Mutations in a nanobody designed against a bacterial iron-only hydrogenase system regulator

Target, the iron-only hydrogenase system regulator: MDLRIAIVGIIVEDIKVSDKVNEVLHEYSQYIEGRMGLPKVDENVNVISIVMKAPQDEISAMTGKIGMIENVNCKAVYSRA

Starting nanobody, numbered sequentially along the chain: QVQLVESGGGSVQAGGSLRLSCAASGSTLINYRIGWFRQAPGKEREGVAALLAKYDFTYYANSVKGRFTVSLDNAKNTVYLQMNSLKPEDTALYYCAAIDLDSNGPFSPSNFDYWGQGTQVTVSA

Co-folded model of the target and the binder:
């Protein structure tokens, strides 16, 4: 199974769901090479940037889970190789 | 294309339980993002519970967390919403909805493409 490298951007627009987002990120912690968080970028907006190295299915699973959380937007940008 | 049919609604007293069913045809639900939504009279349709069966993931609105459980029976291609400890505030028309697994967007009514007809749940005090 080939490993992919991705940057995953997460915009959290309700601090009440931050714990759920962090639960999902913890589930995939073995695949996370780096993480940057900027709290309160605006009144109720937190930003998280993740660098992942993982099989495609794992990246898709994490981003899919986070995207179904209310008031959270999540997108991945993949390396070409 | 997937078609969705809800059932299992009805009237129950506060503290009671109901189980809603959402039977799917035309496609298998494991390939979809699935949501339960509800609409009380005079209110906007709101998200209740979400399921990504392929990834064994669920999400619940705070108002129902701990009381409602969503699950999928793959063999019957049917999603269930088990509703326990029901309150009068849970009275609403409940909808099952789906969108392709690869689609993006938030857990909101405007993001879902396929809808059932709805099933009425009425909880009396």
């Amino acid at each position: 199974m080939d490993l992919r490298i991705a940057i995953v951007g997460i915009i959290v627009e309700d601090i009440k769901v931050s714990d759920k987002v962090n639960e999902v990120l913890h589930e995939y912690s073995q695949y996370i090479e780096g993480r940057m968080g900027l709290p309160k970028v605006d009144e109720n907006v937190n930003v998280i940037s993740i660098v992942m190295k993982a099989p495609q299915d794992e990246i898709s699973a994490m981003t899919g889970k986070i995207g179904m959380i209310e008031n959270v937007n999540c997108k991945a940008v993949y390396s070409r190789a | 294309q997937v078609q969705l049919v809800e059932s299992g609604g009805g009237s129950v007293q506060a503290g009671g339980s109901l189980r809603l069913s959402c039977a799917a045809s035309g496609s298998t639900l494991i390939n979809y993002r699935i949501g339960w939504f509800r609409q009380a009279p005079g209110k906007e349709r709101e998200g209740v519970a979400a399921l990504l069966a392929k990834y064994d993931f669920t999400y619940y609105a705070n108002s129902v967390k701990g009381r409602f459980t969503v699950s999928l029976d793959n063999a019957k291609n049917t999603v269930y919403l088990q509703m326990n400890s029901l309150k009068p505030e849970d009275t609403a028309l409940y909808y099952c909805a789906a969108i392709d697994l690869d689609s993006n967007g938030p857990f909101s009514p405007s993001n879902f493409d396929y809808w059932g007809q709805g099933t009425q749940v009425t909880v009396s005090a």

Every structure and effect reported here was predicted by computation rather than measured.

1. The first candidate carried R33L, in CDR1 of the binder. The starting design could not be placed reliably on the target, so R33 had no assignable contacts. With R33L in place, predicted binding fell, and the starting design remained the running best. The variant also lacked a dependable pose, leaving no contacts to explain the loss.

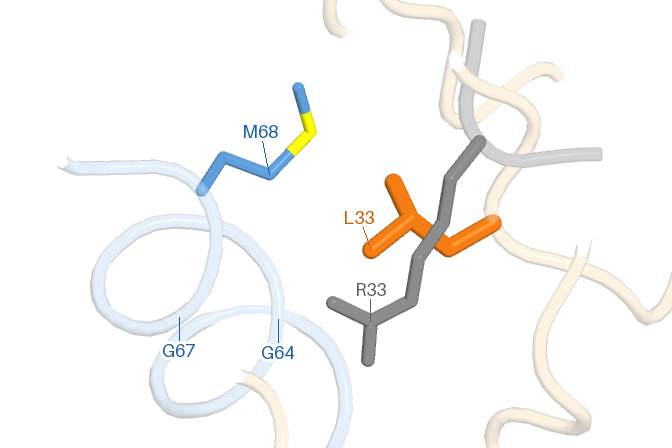
Binder mutation R33L, with the old side chain in gray, the new one in orange and target residues G64, G67 and M68 in blue. Only one of the repeated predictions is pictured each time, with dashes for its possible hydrogen bonds; the discussion ignores those that don't recur across predictions.

2. R33I exchanged the same arginine, its partners still unknown, for a β-branched hydrophobic residue. The prediction was that R33I, if tested, should come out behind the running best. Again no binding mode was resolved. Both aliphatic replacements removed length and positive charge, suggesting that at least one of these mattered.

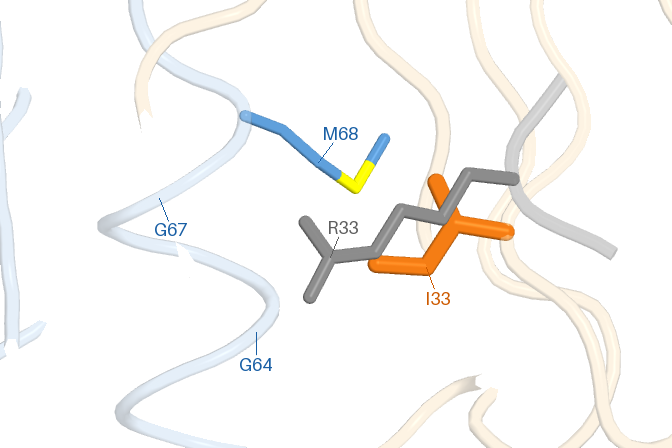
Binder mutation R33I, shown with target residues G64, G67 and M68.

3. P106N replaced a proline in the binder's CDR3, likewise without defined contacts. Carrying P106N, the binder formed a modelled interaction stronger than that of the running best, and the mutation was kept. The complex now had a credible pose, in which N106 only grazed target G67 and V72. So little contact hardly explained the gain; removing the proline ring may have freed the loop to fit the target.

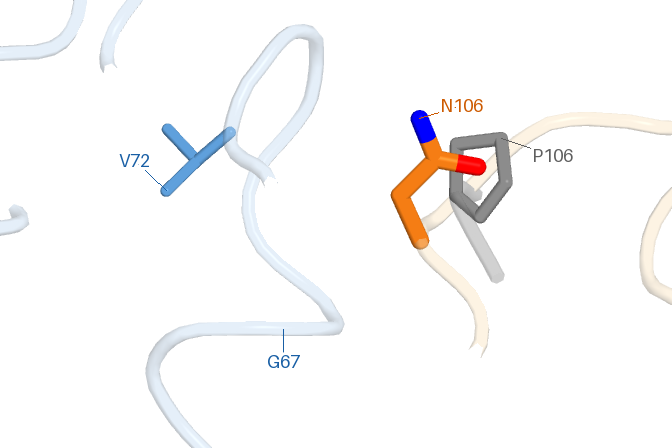
Binder mutation P106N, shown with target residues G67 and V72.

4. R33Y put an aromatic ring in place of binder R33, which in the new running best lay against target M68. The main finding was that R33Y greatly weakened the predicted interaction, and it was dropped. The variant no longer had a well-defined position on the target. A rigid, uncharged ring may have been unable to follow the path of the flexible arginine past the methionine.

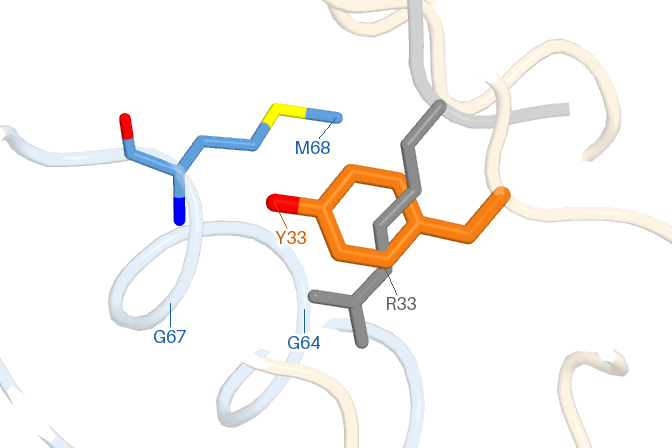
Binder mutation R33Y, shown with target residues G64, G67 and M68.

5. R33K changed the same arginine beside target M68 to lysine, preserving its charge. The likely effect was stronger predicted binding, and this candidate became the running best. K33 still rested on M68, so the gain involved no new partner. Lysine perhaps supplied a similar flexible hydrocarbon stem with a charged tip that was easier to accommodate than the broad guanidinium group.

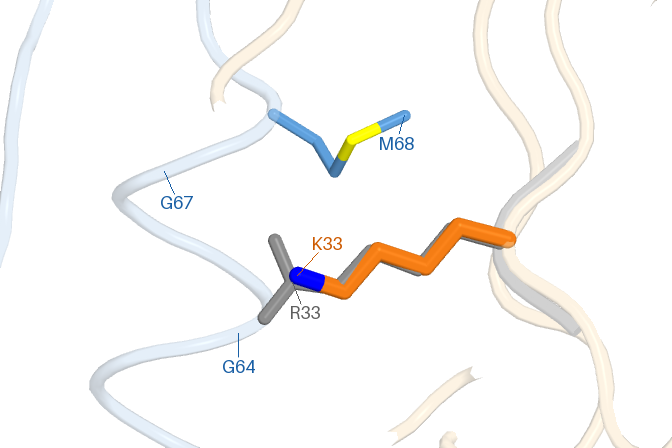
Binder mutation R33K, shown with target residues G64, G67 and M68.

6. F57D introduced an acid into CDR2, where binder F57 lay against target K20 and K65. The variant's predicted affinity sank far below that of the running best, and no reliable pose remained. Although aspartate can pair with lysine, the phenyl ring had probably been covering the hydrocarbon portions of these lysines, which a short, charged side chain could not do.

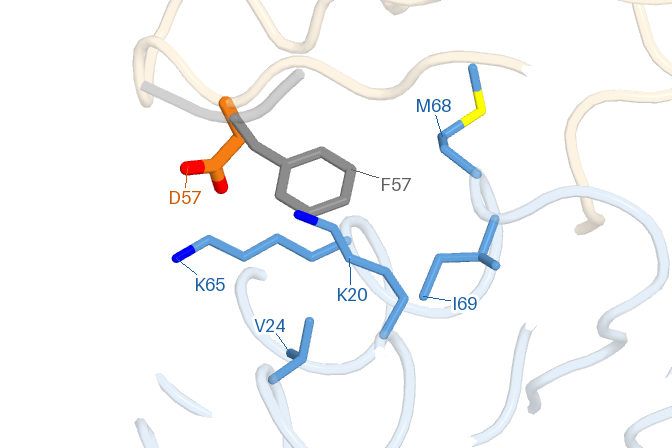
Binder mutation F57D, laid onto the earlier design's pose, with target residues K20, V24, K65, M68 and I69.

7. N104F enlarged a binder CDR3 residue that made only glancing contact with target C74 and K75. With N104F in place, computed binding declined, and asparagine was retained. F104 packed against K75, and binder Y59 gained a hydrogen bond to target E70. These added contacts did not account for the decline, though a hydrophobic ring may have been poorly suited to a site beside a charged amine.

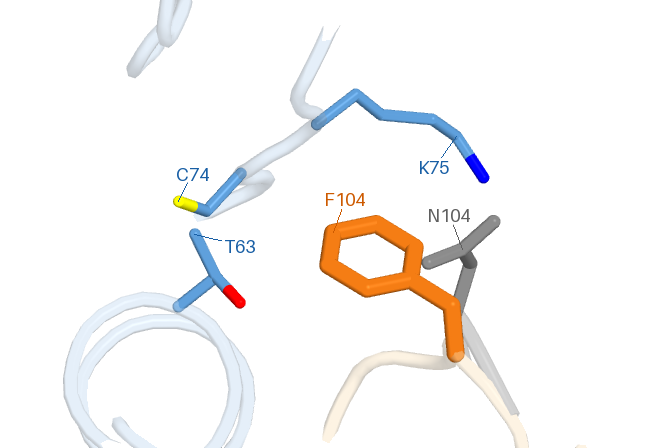
Binder mutation N104F, shown with target residues T63, C74 and K75.

8. K33I replaced the binder lysine that rested on target M68. If tested, this candidate was expected to finish far behind the running best, so lysine stayed. The isoleucine variant could not be positioned with any certainty. Isoleucine had now lost to both arginine and lysine, which implied that hydrophobicity alone was insufficient here, even next to a methionine.

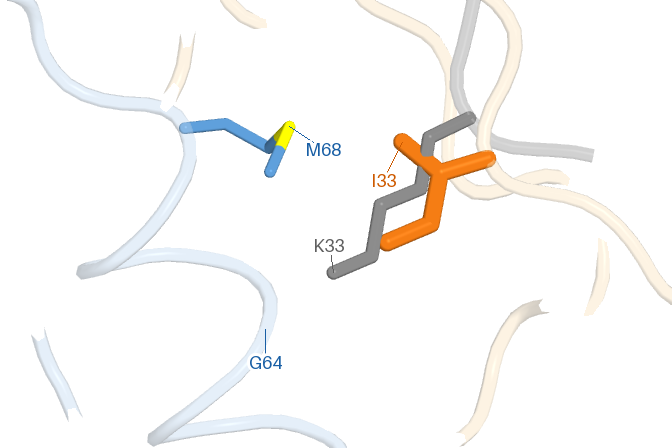
Binder mutation K33I, shown with target residues G64 and M68.

9. F112Y added a hydroxyl to a ring in the binder's CDR3 that also packed against target M68. Carrying F112Y, the binder formed a weaker predicted interaction than the running best did, and the mutation was discarded. Y112 only brushed M68. The polar hydroxyl, which is costly to bury without a partner, may have drawn the ring away from the methionine.

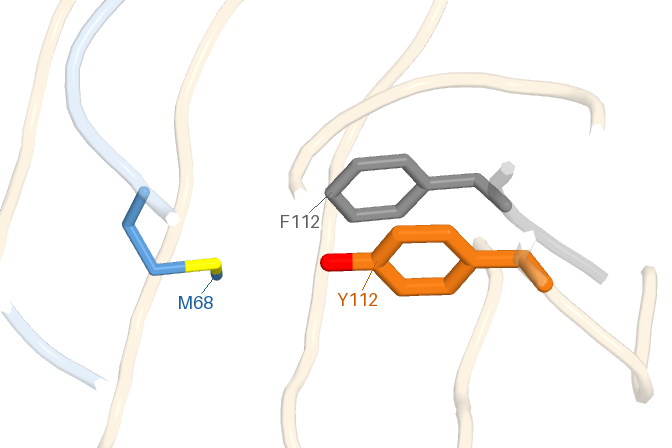
Binder mutation F112Y, shown with target residue M68.

10. N104D gave a negative charge to binder position 104, where asparagine lightly touched target C74 and K75. The key result was that N104D strengthened the modelled interaction, and it was carried forward. D104 packed against K75 and formed a salt bridge with it. Elsewhere, binder Y55 gained contact with target K65 and binder Y59 hydrogen-bonded to target E70, while packing was lost between binder A50 and target M68 and between Y59 and target K20. Charge pairing seemed the likeliest cause, since the Y59 hydrogen bond had also appeared with N104F without a net benefit.

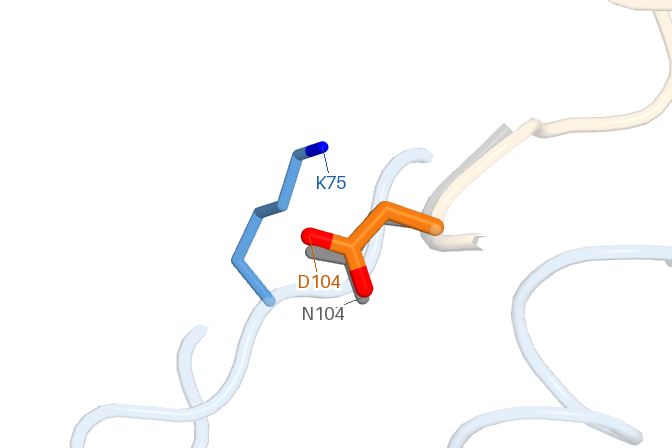
Binder mutation N104D, shown with target residue K75.

11. D104Y substituted tyrosine for the binder aspartate paired with target K75. The expected effect was much weaker binding, and aspartate was kept. Y104 lay against target C74 and K75, but the salt bridge was gone. Together with N104F, this suggested that aromatic packing was a poor substitute for a small polar group at this position, especially one complementing the lysine's charge.

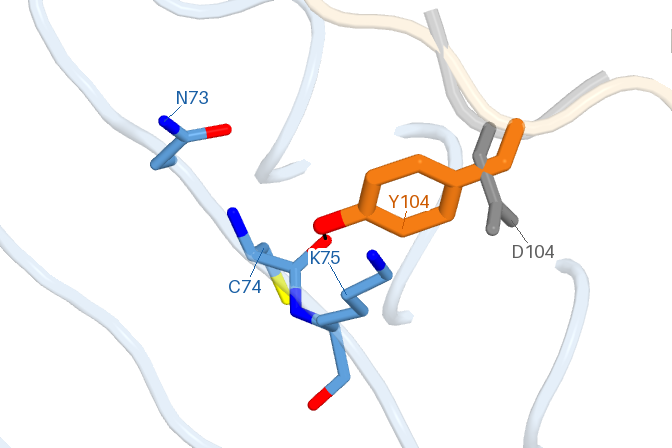
Binder mutation D104Y, shown with target residues N73, C74 and K75.

12. F57I replaced the binder ring that contacted target K20 and K65 with an aliphatic side chain. The variant's computed affinity dropped far below that of the running best, and its placement on the target became uncertain. Because isoleucine is also hydrophobic, the position appeared to depend on the reach or flat face of an aromatic ring.

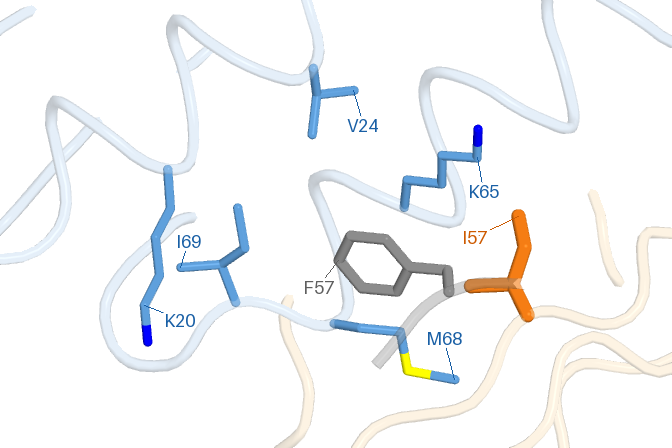
Binder mutation F57I, shown with target residues K20, V24, K65, M68 and I69.

13. F112W installed a larger ring where binder F112 met target M68. With F112W in place, predicted binding decreased, and the running best was unchanged. W112 still packed against M68, while binder Y55 and Y59 gained contacts with target S60 and K20, respectively. However, Y59 lost its hydrogen bond to target E70, and binder F107 lost both its main-chain hydrogen bond with target G67 and its packing on M68. The indole had apparently been accommodated at the expense of other parts of the interface.

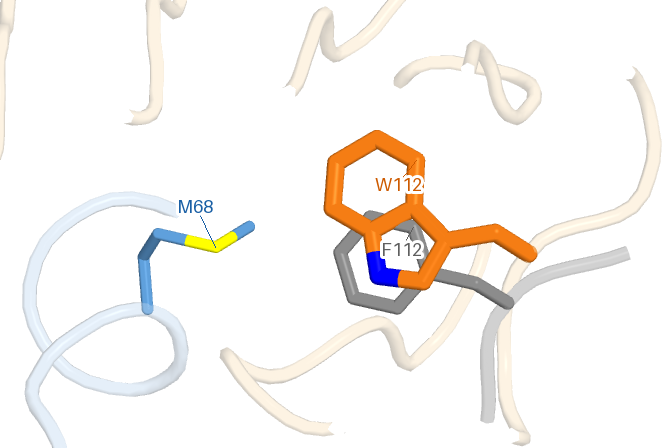
Binder mutation F112W, shown with target residue M68.

14. Y55T shortened a binder CDR2 residue that lay across target A61 and K65. By prediction, Y55T would trail the running best by a wide margin if tested, and it was not kept. No trustworthy pose was obtained. Threonine retained a hydroxyl but was probably too short to cover the stretch of target helix that the tyrosine ring had reached.

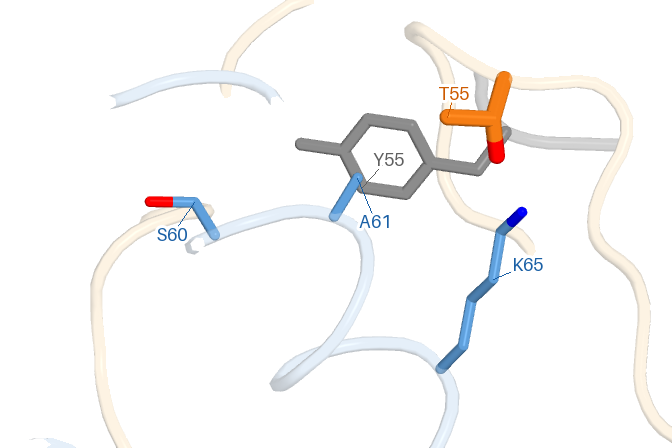
Binder mutation Y55T, shown with target residues S60, A61 and K65.

15. F57W enlarged the binder's aromatic contact with target K20 and K65. Carrying F57W, the binder made a computed interaction weaker than that of the running best, so phenylalanine remained. W57 packed against target K65, M68 and I69 but no longer against K20. Binder A50 regained its packing on M68, while binder F107 lost its packing on target E70. The loss was milder than with aspartate or isoleucine, consistent with a site that needed a ring and fitted the smaller one better.

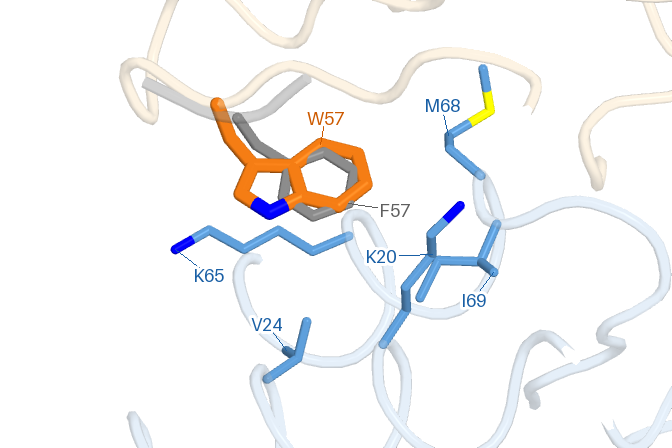
Binder mutation F57W, shown with target residues K20, V24, K65, M68 and I69.

16. L52I moved the branch point of a binder CDR2 side chain that sat against target G64 and M68. The point to note was that L52I strengthened the predicted interaction, and it joined the running best. I52 preserved both contacts and added one with target K65. With size and hydrophobicity essentially unchanged, the gain probably reflected a closer fit to the helix surface left open by the glycine.

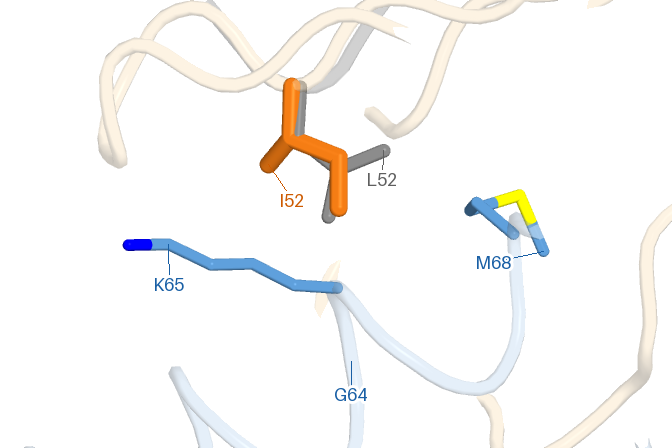
Binder mutation L52I, shown with target residues G64, K65 and M68.

17. A50W placed a tryptophan in CDR2, where binder A50 only just reached target M68. The likely effect, as modelled, was far weaker binding, and alanine was retained. The variant had no settled binding mode. With binder K33, I52 and F107 already gathered around M68, there was probably no room for an indole.

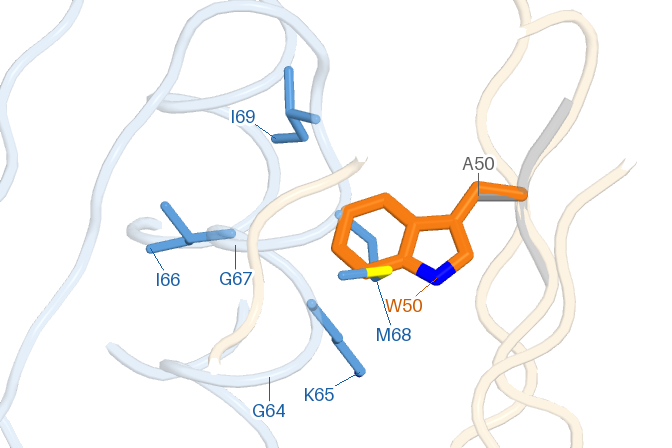
Binder mutation A50W, laid onto the earlier design's pose, with target residues G64 through I69.

The best design overall was candidate 16, which combined R33K, L52I, N104D and P106N. It was predicted to bind far better than the starting design and had a confidently modelled interface.

Final nanobody: QVQLVESGGGSVQAGGSLRLSCAASGSTLINYKIGWFRQAPGKEREGVAALIAKYDFTYYANSVKGRFTVSLDNAKNTVYLQMNSLKPEDTALYYCAAIDLDSDGNFSPSNFDYWGQGTQVTVSA

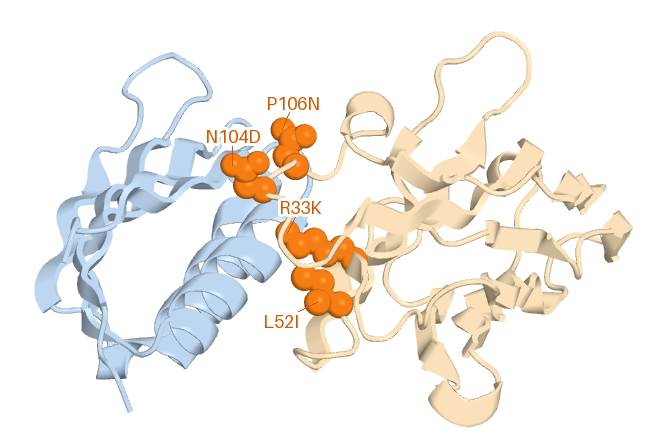
The whole final complex, with the target in pale blue, the binder in pale orange and the side chains that differ from the start as orange spheres.

Taken together, the predictions favored a binder that closely surrounded target M68 and covered the helix leading up to it. Binder K33, I52 and F107 all packed against this methionine. Position 33 did best with a long, flexible, positively charged side chain, lysine more so than arginine, and position 52 preferred isoleucine to leucine. Two CDR2 rings extended the interface, with Y55 on target A61 and K65, and F57 on target K20, K65 and I69.

Polar contacts flanked this core. Aspartate was the favored residue at binder position 104, opposite target K75, although the final model showed packing and a backbone hydrogen bond there rather than the earlier salt bridge. Binder T58 made a backbone hydrogen bond to target K20, and binder Y59 lay against target I69 and E70 while hydrogen-bonding to the latter. Binder F107 also touched E70 and paired its main chain with that of target G67. These three binder residues were never varied, so their side-chain preferences remained unknown. Nearby, asparagine was favored over proline at binder position 106, possibly for loop conformation.

In the binder, the predictions disfavored branched aliphatic residues or tyrosine at 33, removal of the ring at 55 or 57, aromatic residues at 104, and added bulk at A50, F57 or F112. An acid near a target lysine was favored where it replaced a similarly shaped polar residue, but not where it replaced a packed ring. Once a pose was established, every predicted gain came from a conservative change of shape or charge.